# Interface mutations in an antibody Fv against a bacterial DUF4222 protein

The Fv covers a patch of strands and loops on a bacterial DUF4222 domain-containing protein. This surface mixes arginines and aspartates with aromatic side chains, a leucine and the exposed backbone around glycines.

Target sequence: METIRRTRGVPAKRGGRVFDRNLGRFGTIMSARAGYLRIRLDGSRYPTCYHPTWRLDYLDDQGQVIKSTAE

Starting Fv: VH: QVQLVQSGAEVKKPGASVKVSCKASGYNIRLHVMNWMRQAPGQGLEWMGWIFAKLNSTTYADKFQGRVTFTLDTSISTAYMELSRLRSDDTAVYYCARRNDSTTVSVIDKWGQGTLVTVSS VL: DVVMTQSPLSLPVTLGQPASISCRSSQSVDNGGGNAQLHWYLQKPGQSPQLLIYLASDRDWGVPDRFSGSGSGTDFTLKISRVEAEDVGVYYCMQDLQVPFTFGQGTKLEIK

In silico complex, binder last:
């Protein structure tokens, strides 16, 4: 997780909330693997792999966007 | 109870624009993604995109990019879809549909009654 | 784009008999985590679509247990154990794994 934060400049953390700007869905960061995030979208049973900068909004505990990735 | 009530049927000439309204009740329209779909007569359903007021975010299906615009007026709980440069193959019933979002459920679950837009010369 | 293909397109059924509808996707709609972004909708005559089944097998609130969904990957099935008159309409499968979201062509269920 720390490697992704450092190398990608994103506030990724376990339990962090995100919004997928492709699908229009919220999710929760569960873990990191091989430079990708494992994110469980709300309503899904299992996490999927996400590139940390691929059309994600990173949210704070109040649901406000603290980092938006264009690509 | 969640309801989405759409504006009435419209008849348009080719080259015109149409703006369909979708008034939401029973939930906060700002907090849920609103999708738009259409259904040509005797045909299947086609996704046009979505808008989300809370994050000021919009996605359009590539097919409609440059011709469609989604807007919201949260003060009157109403979503809008405007489609420009209409042609005969835009004749369809247009639907708004909200995504139900919670930590345990995320799915498009409530649809408006539909708005027939007829494009004829 | 993910092409969703339903069969049959027309399904005449005798009241009280079972019905089965197939939905096939052109590529997997599993999200790599073992669930499927595959949903079923019913459009009754003169009405808008209503959600029946989400994530391949979960019934929406208030949907009778005679409706069941199954499948994974590219191959999905909706079953009705005993067809009732209120089940008449067009059934659509839909995927929201990737944009654009896409629907099957529909299966029109009619009472013989």
């Amino acid at each position: 997780m720390e490697t992704i934060r450092r190398t990608r400049g994103v506030p990724a953390k376990r339990g962090g909330r995100v919004f997928d700007r492709n699908l229009g869905r919220f999710g929760t960061i569960m873990s990191a693997r091989a430079g990708y995030l494992r994110i469980r979208l709300d309503g899904s049973r299992y996490p999927t792999c996400y590139h940390p900068t691929w059309r994600l909004d990173y949210l704070d505990d109040q649901g406000q966007v603290i980092k938006s990735t264009a690509e | 109870q969640v309801q989405l009530v759409q504006s009435g049927a419209e008849v348009k000439k080719p080259g015109a624009s149409v703006k369909v309204s979708c008034k939401a009740s029973g939930y906060n329209i700002r907090l849920h993604v609103m999708n738009w779909m259409r259904q040509a007569p005797g045909q299947g359903l086609e996704w046009m995109g979505w808008i989300f007021a809370k994050l000021n975010s919009t996605t359009y299906a590539d097919k409609f990019q440059g011709r469609v615009t989604f807007t919201l007026d949260t003060s009157i709980s109403t979503a809008y879809m405007e489609l420009s440069r209409l042609r005969s193959d835009d004749t369809a019933v247009y639907y708004c549909a909200r995504r139900n979002d919670s930590t345990t459920v995320s799915v498009i679950d409530k649809w408006g009654q539909g708005t027939l837009v007829t494009v004829s010369s | 784009d993910v092409v969703m293909t339903q069969s049959p397109l027309s399904l005449p059924v005798t009241l009280g008999q079972p019905a089965s509808i197939s939905c096939r996707s052109s590529q997997s709609v599993d999200n790599g985590g073992g669930n499927a972004q595959l949903h079923w909708y019913l459009q009754k005559p003169g009405q808008s679509p209503q959600l029946l089944i989400y994530l391949a097998s979960d019934r929406d609130w208030g949907v009778p247990d005679r409706f069941s969904g199954s499948g994974s990957g590219t191959d999905f099935t909706l079953k009705i154990s005993r067809v009732e008159a209120e089940d008449v309409g067009v059934y659509y499968c839909m995927q929201d794994l990737q944009v654009p979201f896409t629907f099957g062509q529909g299966t029109k269920l009619e009472i013989k």

The patch centres on target residues Arg17 to Phe26 and Asp42 to Thr48. Binder residues are labelled VH or VL and numbered sequentially along each chain. All structures and outcomes here are computed predictions, and none has been checked by experiment. Each design is made from and compared with the parent, the best design up to that point, and mutations are carried forward only where stated.

## 1. VL N35E

VL Asn35 lies in CDR-L1, and its contacts are unknown because the starting Fv cannot be placed reliably on the target. The N35E substitution is predicted to enhance affinity, and this design becomes the parent. VL Glu35 rests against target Arg45 and hydrogen bonds to its backbone. The longer, acidic side chain probably anchors CDR-L1 to this basic site.

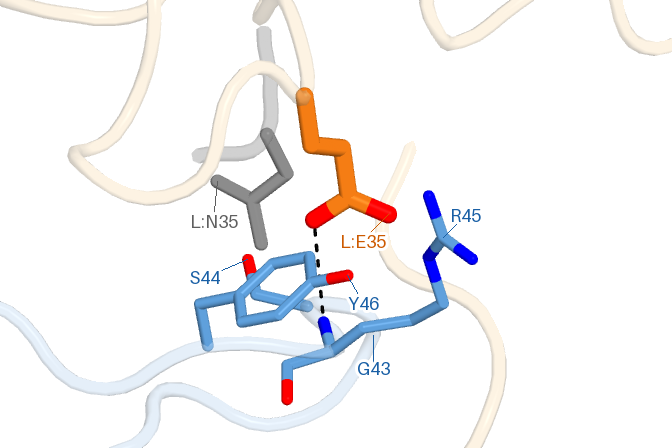
VL N35E with target Gly43, Ser44, Arg45 and Tyr46, showing the old side chain in gray, the new one in orange and the target residues in blue. These views use one predicted model apiece and draw its polar contacts as dashes; the text goes by what most predictions agree on, which may be fewer bonds.

## 2. VL E35D

This mutation shortens VL Glu35, which contacts target Arg45 and bonds to its backbone, while keeping the charge. The variant's predicted binding underperforms the parent's. VL Asp35 still touches target Arg45 but loses the hydrogen bond, suggesting that reach matters here and charge alone is insufficient.

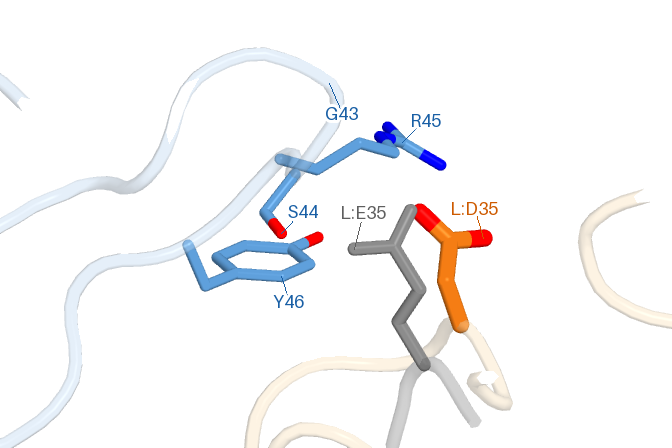
VL E35D with target Gly43, Ser44, Arg45 and Tyr46.

## 3. VH S102T

S102T adds a methyl group to VH Ser102, a CDR-H3 residue that only grazes target Asp42 and Gly43. The variant is modelled as about as good a binder as the parent, which is retained. VH Thr102 makes the same marginal contacts, so the methyl apparently has little to engage or disturb.

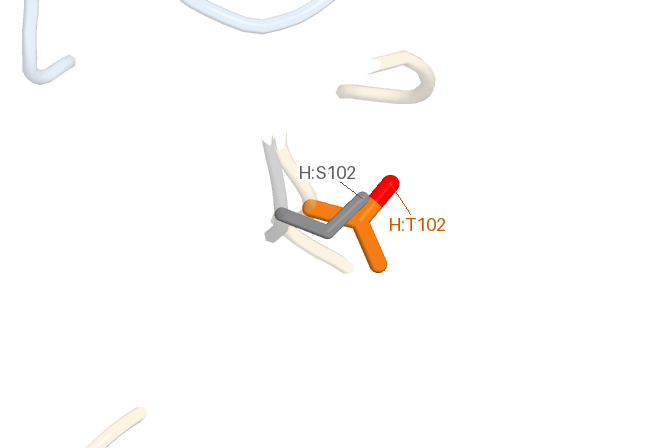
VH S102T, with no target residue near enough to be drawn.

## 4. VH R99K

VH Arg99 in CDR-H3 hydrogen bonds to the backbone of target Leu23 and Gly24. The R99K substitution sharply reduces predicted affinity, and no reliable binding mode remains. Lysine keeps the charge, but its amine probably cannot replace the broad, flat array of hydrogen bond donors on arginine.

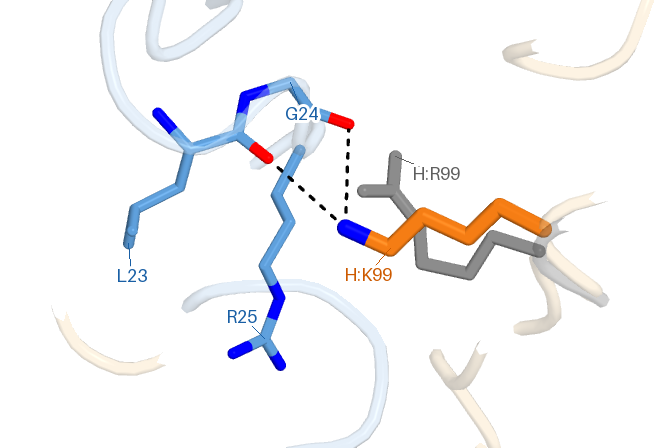
VH R99K with target Leu23, Gly24 and Arg25.

## 5. VL E35D and VL F101I

This design shortens VL Glu35, the partner of target Arg45, and puts isoleucine in place of VL Phe101, a CDR-L3 residue lying against target Leu23. Its computed binding falls far below the parent's, and the complex is poorly defined. E35D alone is less damaging, which suggests that losing the aromatic ring adds to the cost.

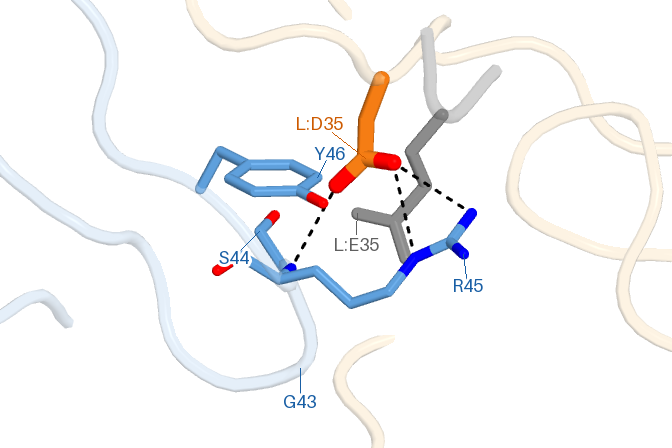
VL E35D with target Gly43, Ser44, Arg45 and Tyr46.

## 6. VH S106E

VH Ser106 in CDR-H3 hydrogen bonds to target Arg25. The S106E variant is predicted to be a far worse binder than the parent, with no dependable placement on the target. Although glutamate could pair with arginine, it may be too large for this space or be repelled by nearby target Asp42.

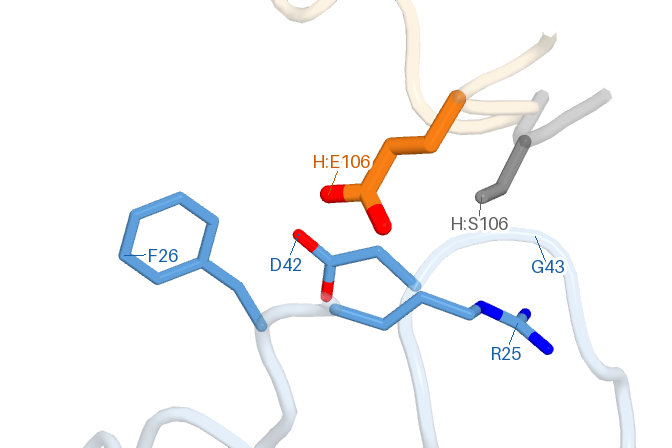
VH S106E with target Arg25, Phe26, Asp42 and Gly43.

## 7. VH V105D

VH Val105, also in CDR-H3, makes only light contact with target Gly43. The V105D substitution is expected to reduce affinity greatly, and its contacts cannot be assigned. One possible cause is repulsion between the new carboxylate and target Asp42.

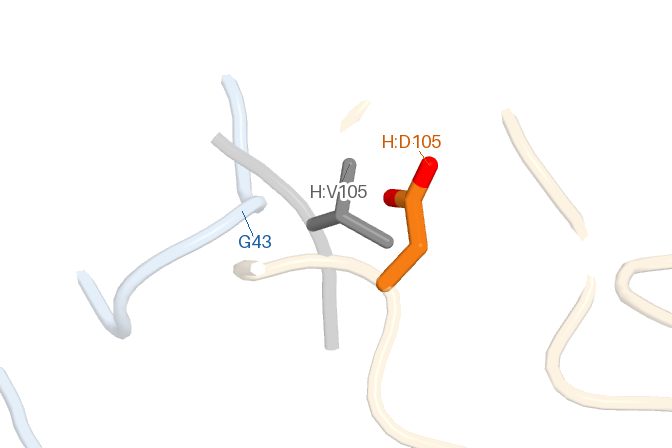
VH V105D with target Gly43.

## 8. VH V33S and VH T103N

VH Val33 in CDR-H1 brushes target Gly24, while VH Thr103 in CDR-H3 shares a backbone-to-backbone hydrogen bond with target Gly43. With V33S and T103N together, modelled binding substantially underperforms the parent's, and the Fv's position becomes uncertain. Both mutations remove β-branched side chains that may help shape their loops, but their effects cannot be separated.

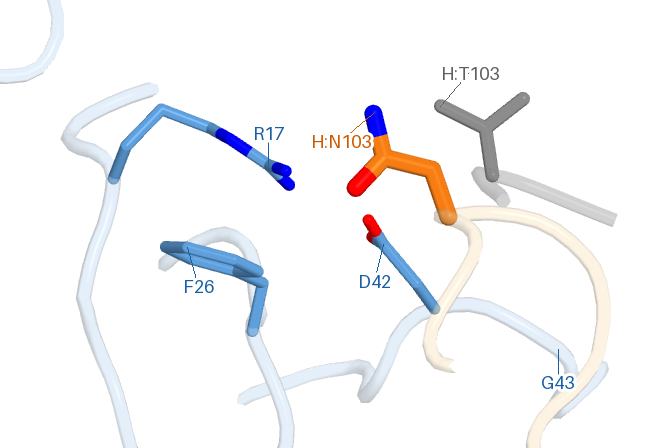
VH T103N, superimposed on the parent's pose, with target Arg17, Phe26, Asp42 and Gly43.

## 9. VH R99K and VL V99F

VH Arg99 bonds to the backbone of target Leu23 and Gly24, and VL Val99 in CDR-L3 sits against target Asn22. The variant carrying lysine and phenylalanine at these respective positions is computed to be a much worse binder than the parent. It has no well-defined complex. VH R99K alone behaves similarly, so the result shows only that VL V99F does not rescue it.

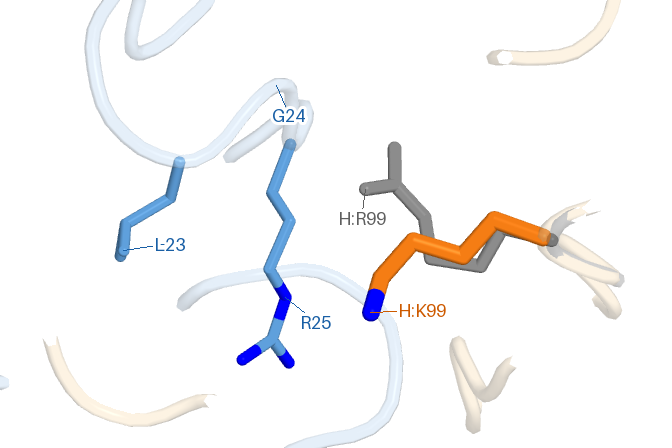
VH R99K, superimposed on the parent's pose, with target Leu23, Gly24 and Arg25.

## 10. VH S57D

VH Ser57 in CDR-H2 lies just within reach of target Phe19 and Arg21. The S57D substitution strongly reduces predicted affinity and leaves the binding mode unresolved. The faint original contacts do not explain so large a loss, although placing a charge beside an aromatic ring may carry a desolvation cost.

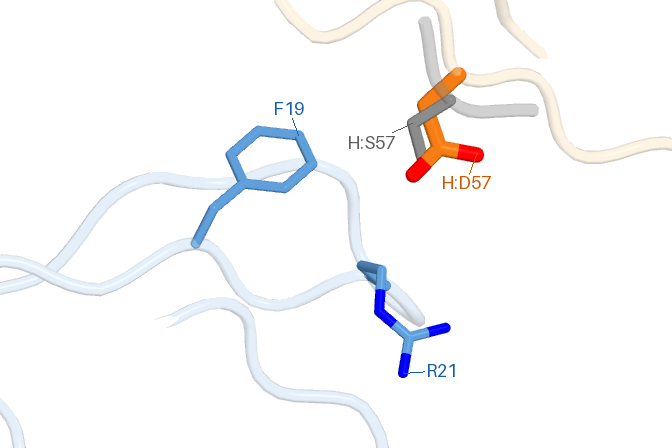
VH S57D with target Phe19 and Arg21.

## 11. VH V105K

V105K places a positive charge at VH Val105, which skims target Gly43. The variant's predicted binding outperforms the parent's, and it becomes the new parent. VH Lys105 has the same slight contact, so direct interactions do not account for the gain. Given the opposite result with aspartate, a longer-range attraction to target Asp42 is plausible.

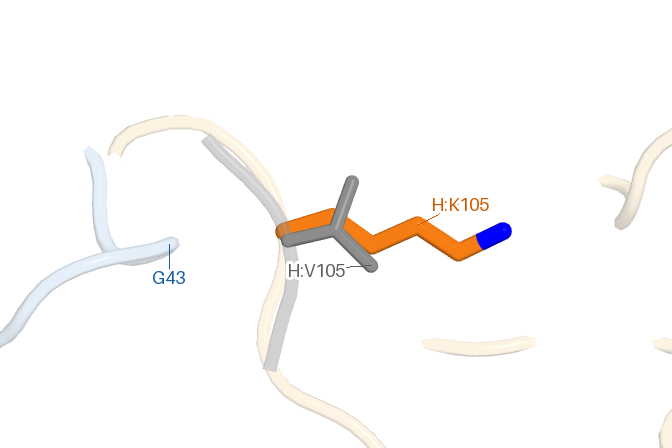
VH V105K with target Gly43.

## 12. VH S106T and VL L55I

VH Ser106 hydrogen bonds to target Arg25, and VL Leu55 in CDR-L2 grazes target Gly43. With S106T and L55I, the Fv is predicted to be a far worse binder than the parent.

VH Thr106 now leans on target Arg25 and bonds instead to the backbone of target Asp42, while VL Ile55 makes no consistent contact. VH Arg99, which lies against the like-charged target Arg25 in this parent, shifts back to bonding with the backbone of target Leu23 and Gly24. VH Val33 loses its packing against target Gly24. The added β-branching may unsettle the centre of the interface, though neither mutation is tested alone.

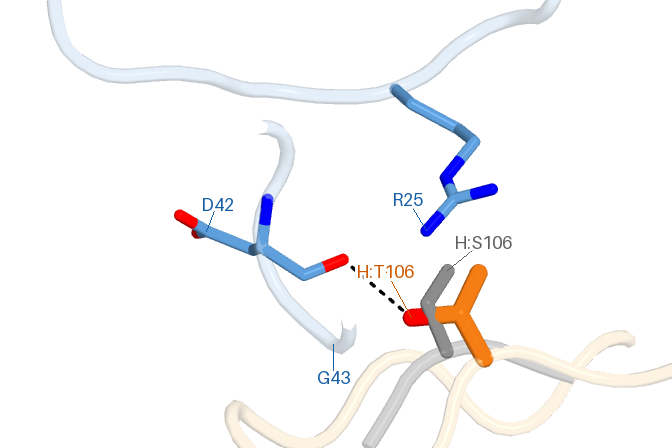
VH S106T with target Arg25, Asp42 and Gly43.

## 13. VH T103K and VL N31T

VH Thr103 makes a main-chain hydrogen bond with target Gly43, and VL Asn31 in CDR-L1 loosely contacts target Ser44, Tyr46, Pro47 and Thr48. Together, the T103K and N31T substitutions enhance computed affinity, and both enter the parent.

VH Lys103 keeps the main-chain bond and lies against target Asp42 and Arg17, despite sharing the latter's charge. VL Thr31 settles against target Thr48, and VL Glu35 and VL Gln37 gain hydrogen bonds to target Ser44. A closer fit around this target loop probably underlies the gain, which cannot be assigned to either mutation.

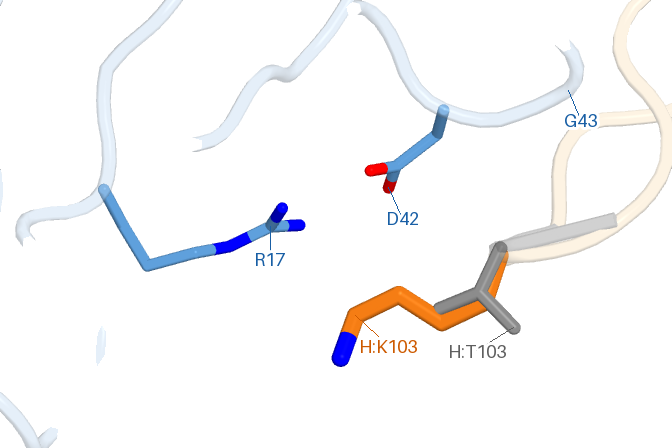
VH T103K with target Arg17, Asp42 and Gly43.

## 14. VH L55D

VH Leu55 in CDR-H2 nestles against target Phe19 and Phe26. The L55D variant's expected binding falls far short of the parent's. VH Asp55 loses that packing and sits near the like-charged target Asp57, and VH Ser106 loses its bond to target Arg25. New contacts from VH Val33 to target Phe19 and from VH Asp101 to target Phe26 do not compensate. This aromatic patch appears to need a nonpolar partner.

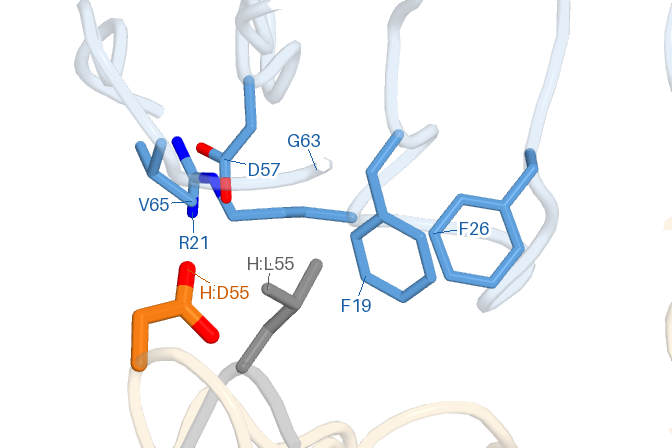
VH L55D with target Phe19, Arg21, Phe26, Asp57, Gly63 and Val65.

## 15. VL T31Y and VL D96Y

Tyrosines replace VL Thr31, which contacts target Thr48, and VL Asp96 in CDR-L3, which just reaches target Leu23. The variant is modelled as a much worse binder than the parent and cannot be positioned reliably. Either ring, or both, may be too bulky for the available space.

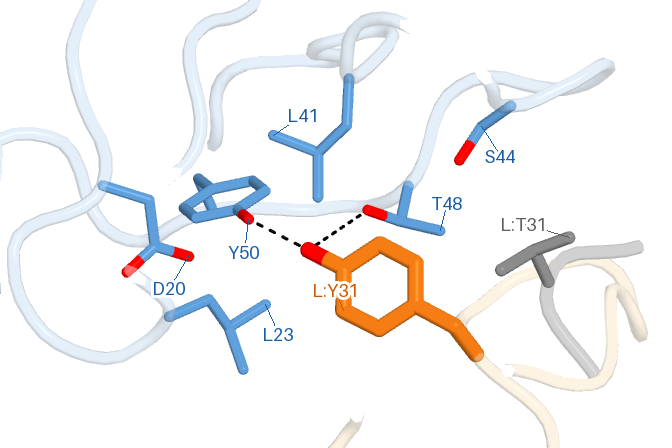
VL T31Y with target Asp20, Leu23, Leu41, Ser44, Thr48 and Tyr50.

## 16. VH D101M

VH Asp101 in CDR-H3 sits close to target Asp42. The D101M substitution is predicted to enhance affinity and is carried into the parent. VH Met101 lies against target Phe26. The mutation probably both relieves repulsion between the aspartates and adds flexible, nonpolar cover for the aromatic patch.

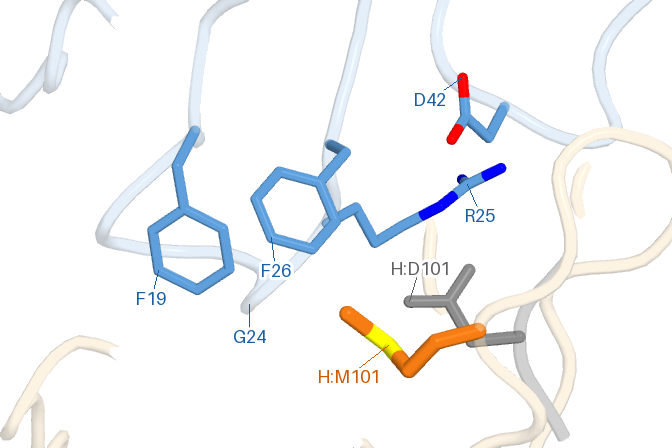
VH D101M with target Phe19, Gly24, Arg25, Phe26 and Asp42.

## 17. VH K103E

K103E reverses the charge of VH Lys103, which lies near target Arg17, touches target Asp42 and bonds through its backbone to target Gly43. The variant's predicted binding roughly parallels that of the parent, which is retained. VH Glu103 keeps the packing and the backbone bond. Charge may matter little because either sign meets both an attractive and a repulsive neighbour.

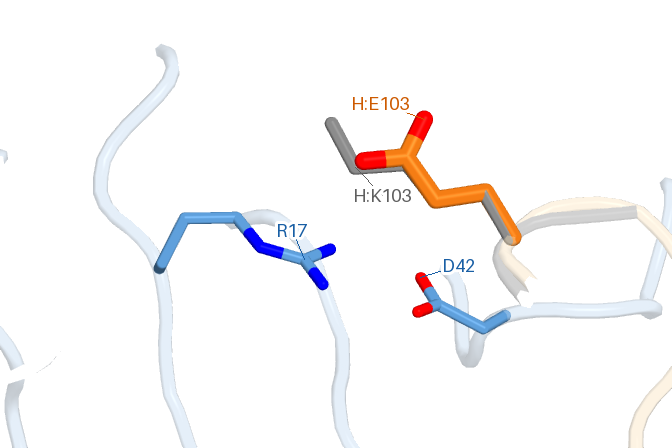
VH K103E with target Arg17 and Asp42.

## The best design and what the target favors

Design 16 ranks highest, with predicted binding far better than that of the starting Fv. It carries VH D101M, T103K and V105K, together with VL N31T and N35E.

Best Fv: VH: QVQLVQSGAEVKKPGASVKVSCKASGYNIRLHVMNWMRQAPGQGLEWMGWIFAKLNSTTYADKFQGRVTFTLDTSISTAYMELSRLRSDDTAVYYCARRNMSKTKSVIDKWGQGTLVTVSS VL: DVVMTQSPLSLPVTLGQPASISCRSSQSVDTGGGEAQLHWYLQKPGQSPQLLIYLASDRDWGVPDRFSGSGSGTDFTLKISRVEAEDVGVYYCMQDLQVPFTFGQGTKLEIK

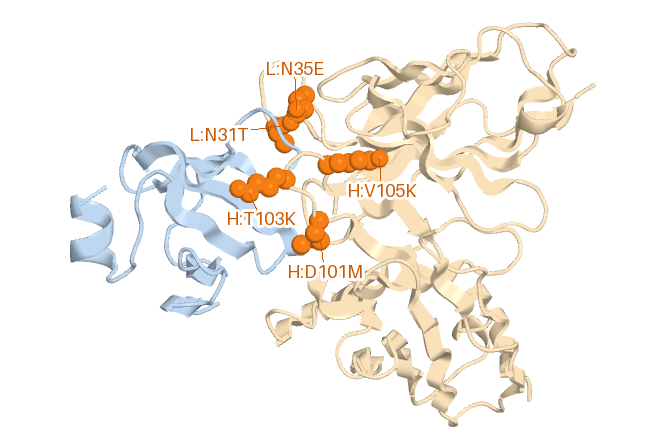
The whole complex, with the target in pale blue, the Fv in pale orange and the side chains that differ from the start as orange spheres.

The predictions favor nonpolar cover over target Phe19, Leu23 and Phe26, supplied by VH Trp50, Phe52, Leu55 and Met101 and by VL Phe101. Alongside this patch, VH Trp50 and VH Thr59 hydrogen bond to the backbone of target Asn22 and Arg21, respectively.

The polar contacts appear to depend on side-chain length and shape. Around target Arg25, the predictions favor arginine at VH 99 and a small serine at VH 106, supported by a hydrogen bond from VL Gln37. At VL 35 they favor glutamate, which in the best design both reaches the backbone of target Arg45 and forms a salt bridge with its side chain. A compact threonine at VL 31 fits against target Thr48. Near target Asp42 and Gly43, lysine is preferred at VH 105, whereas VH 103 bonds through its backbone and accepts either charge.

The predictions argue against acidic residues at VH 55, 57, 101, 105 and 106, even though the target surface is rich in arginine. They also disfavor paired tyrosines at VL 31 and 96, and seemingly conservative mutations such as VH R99K and VL E35D, which keep the charge but alter shape or reach.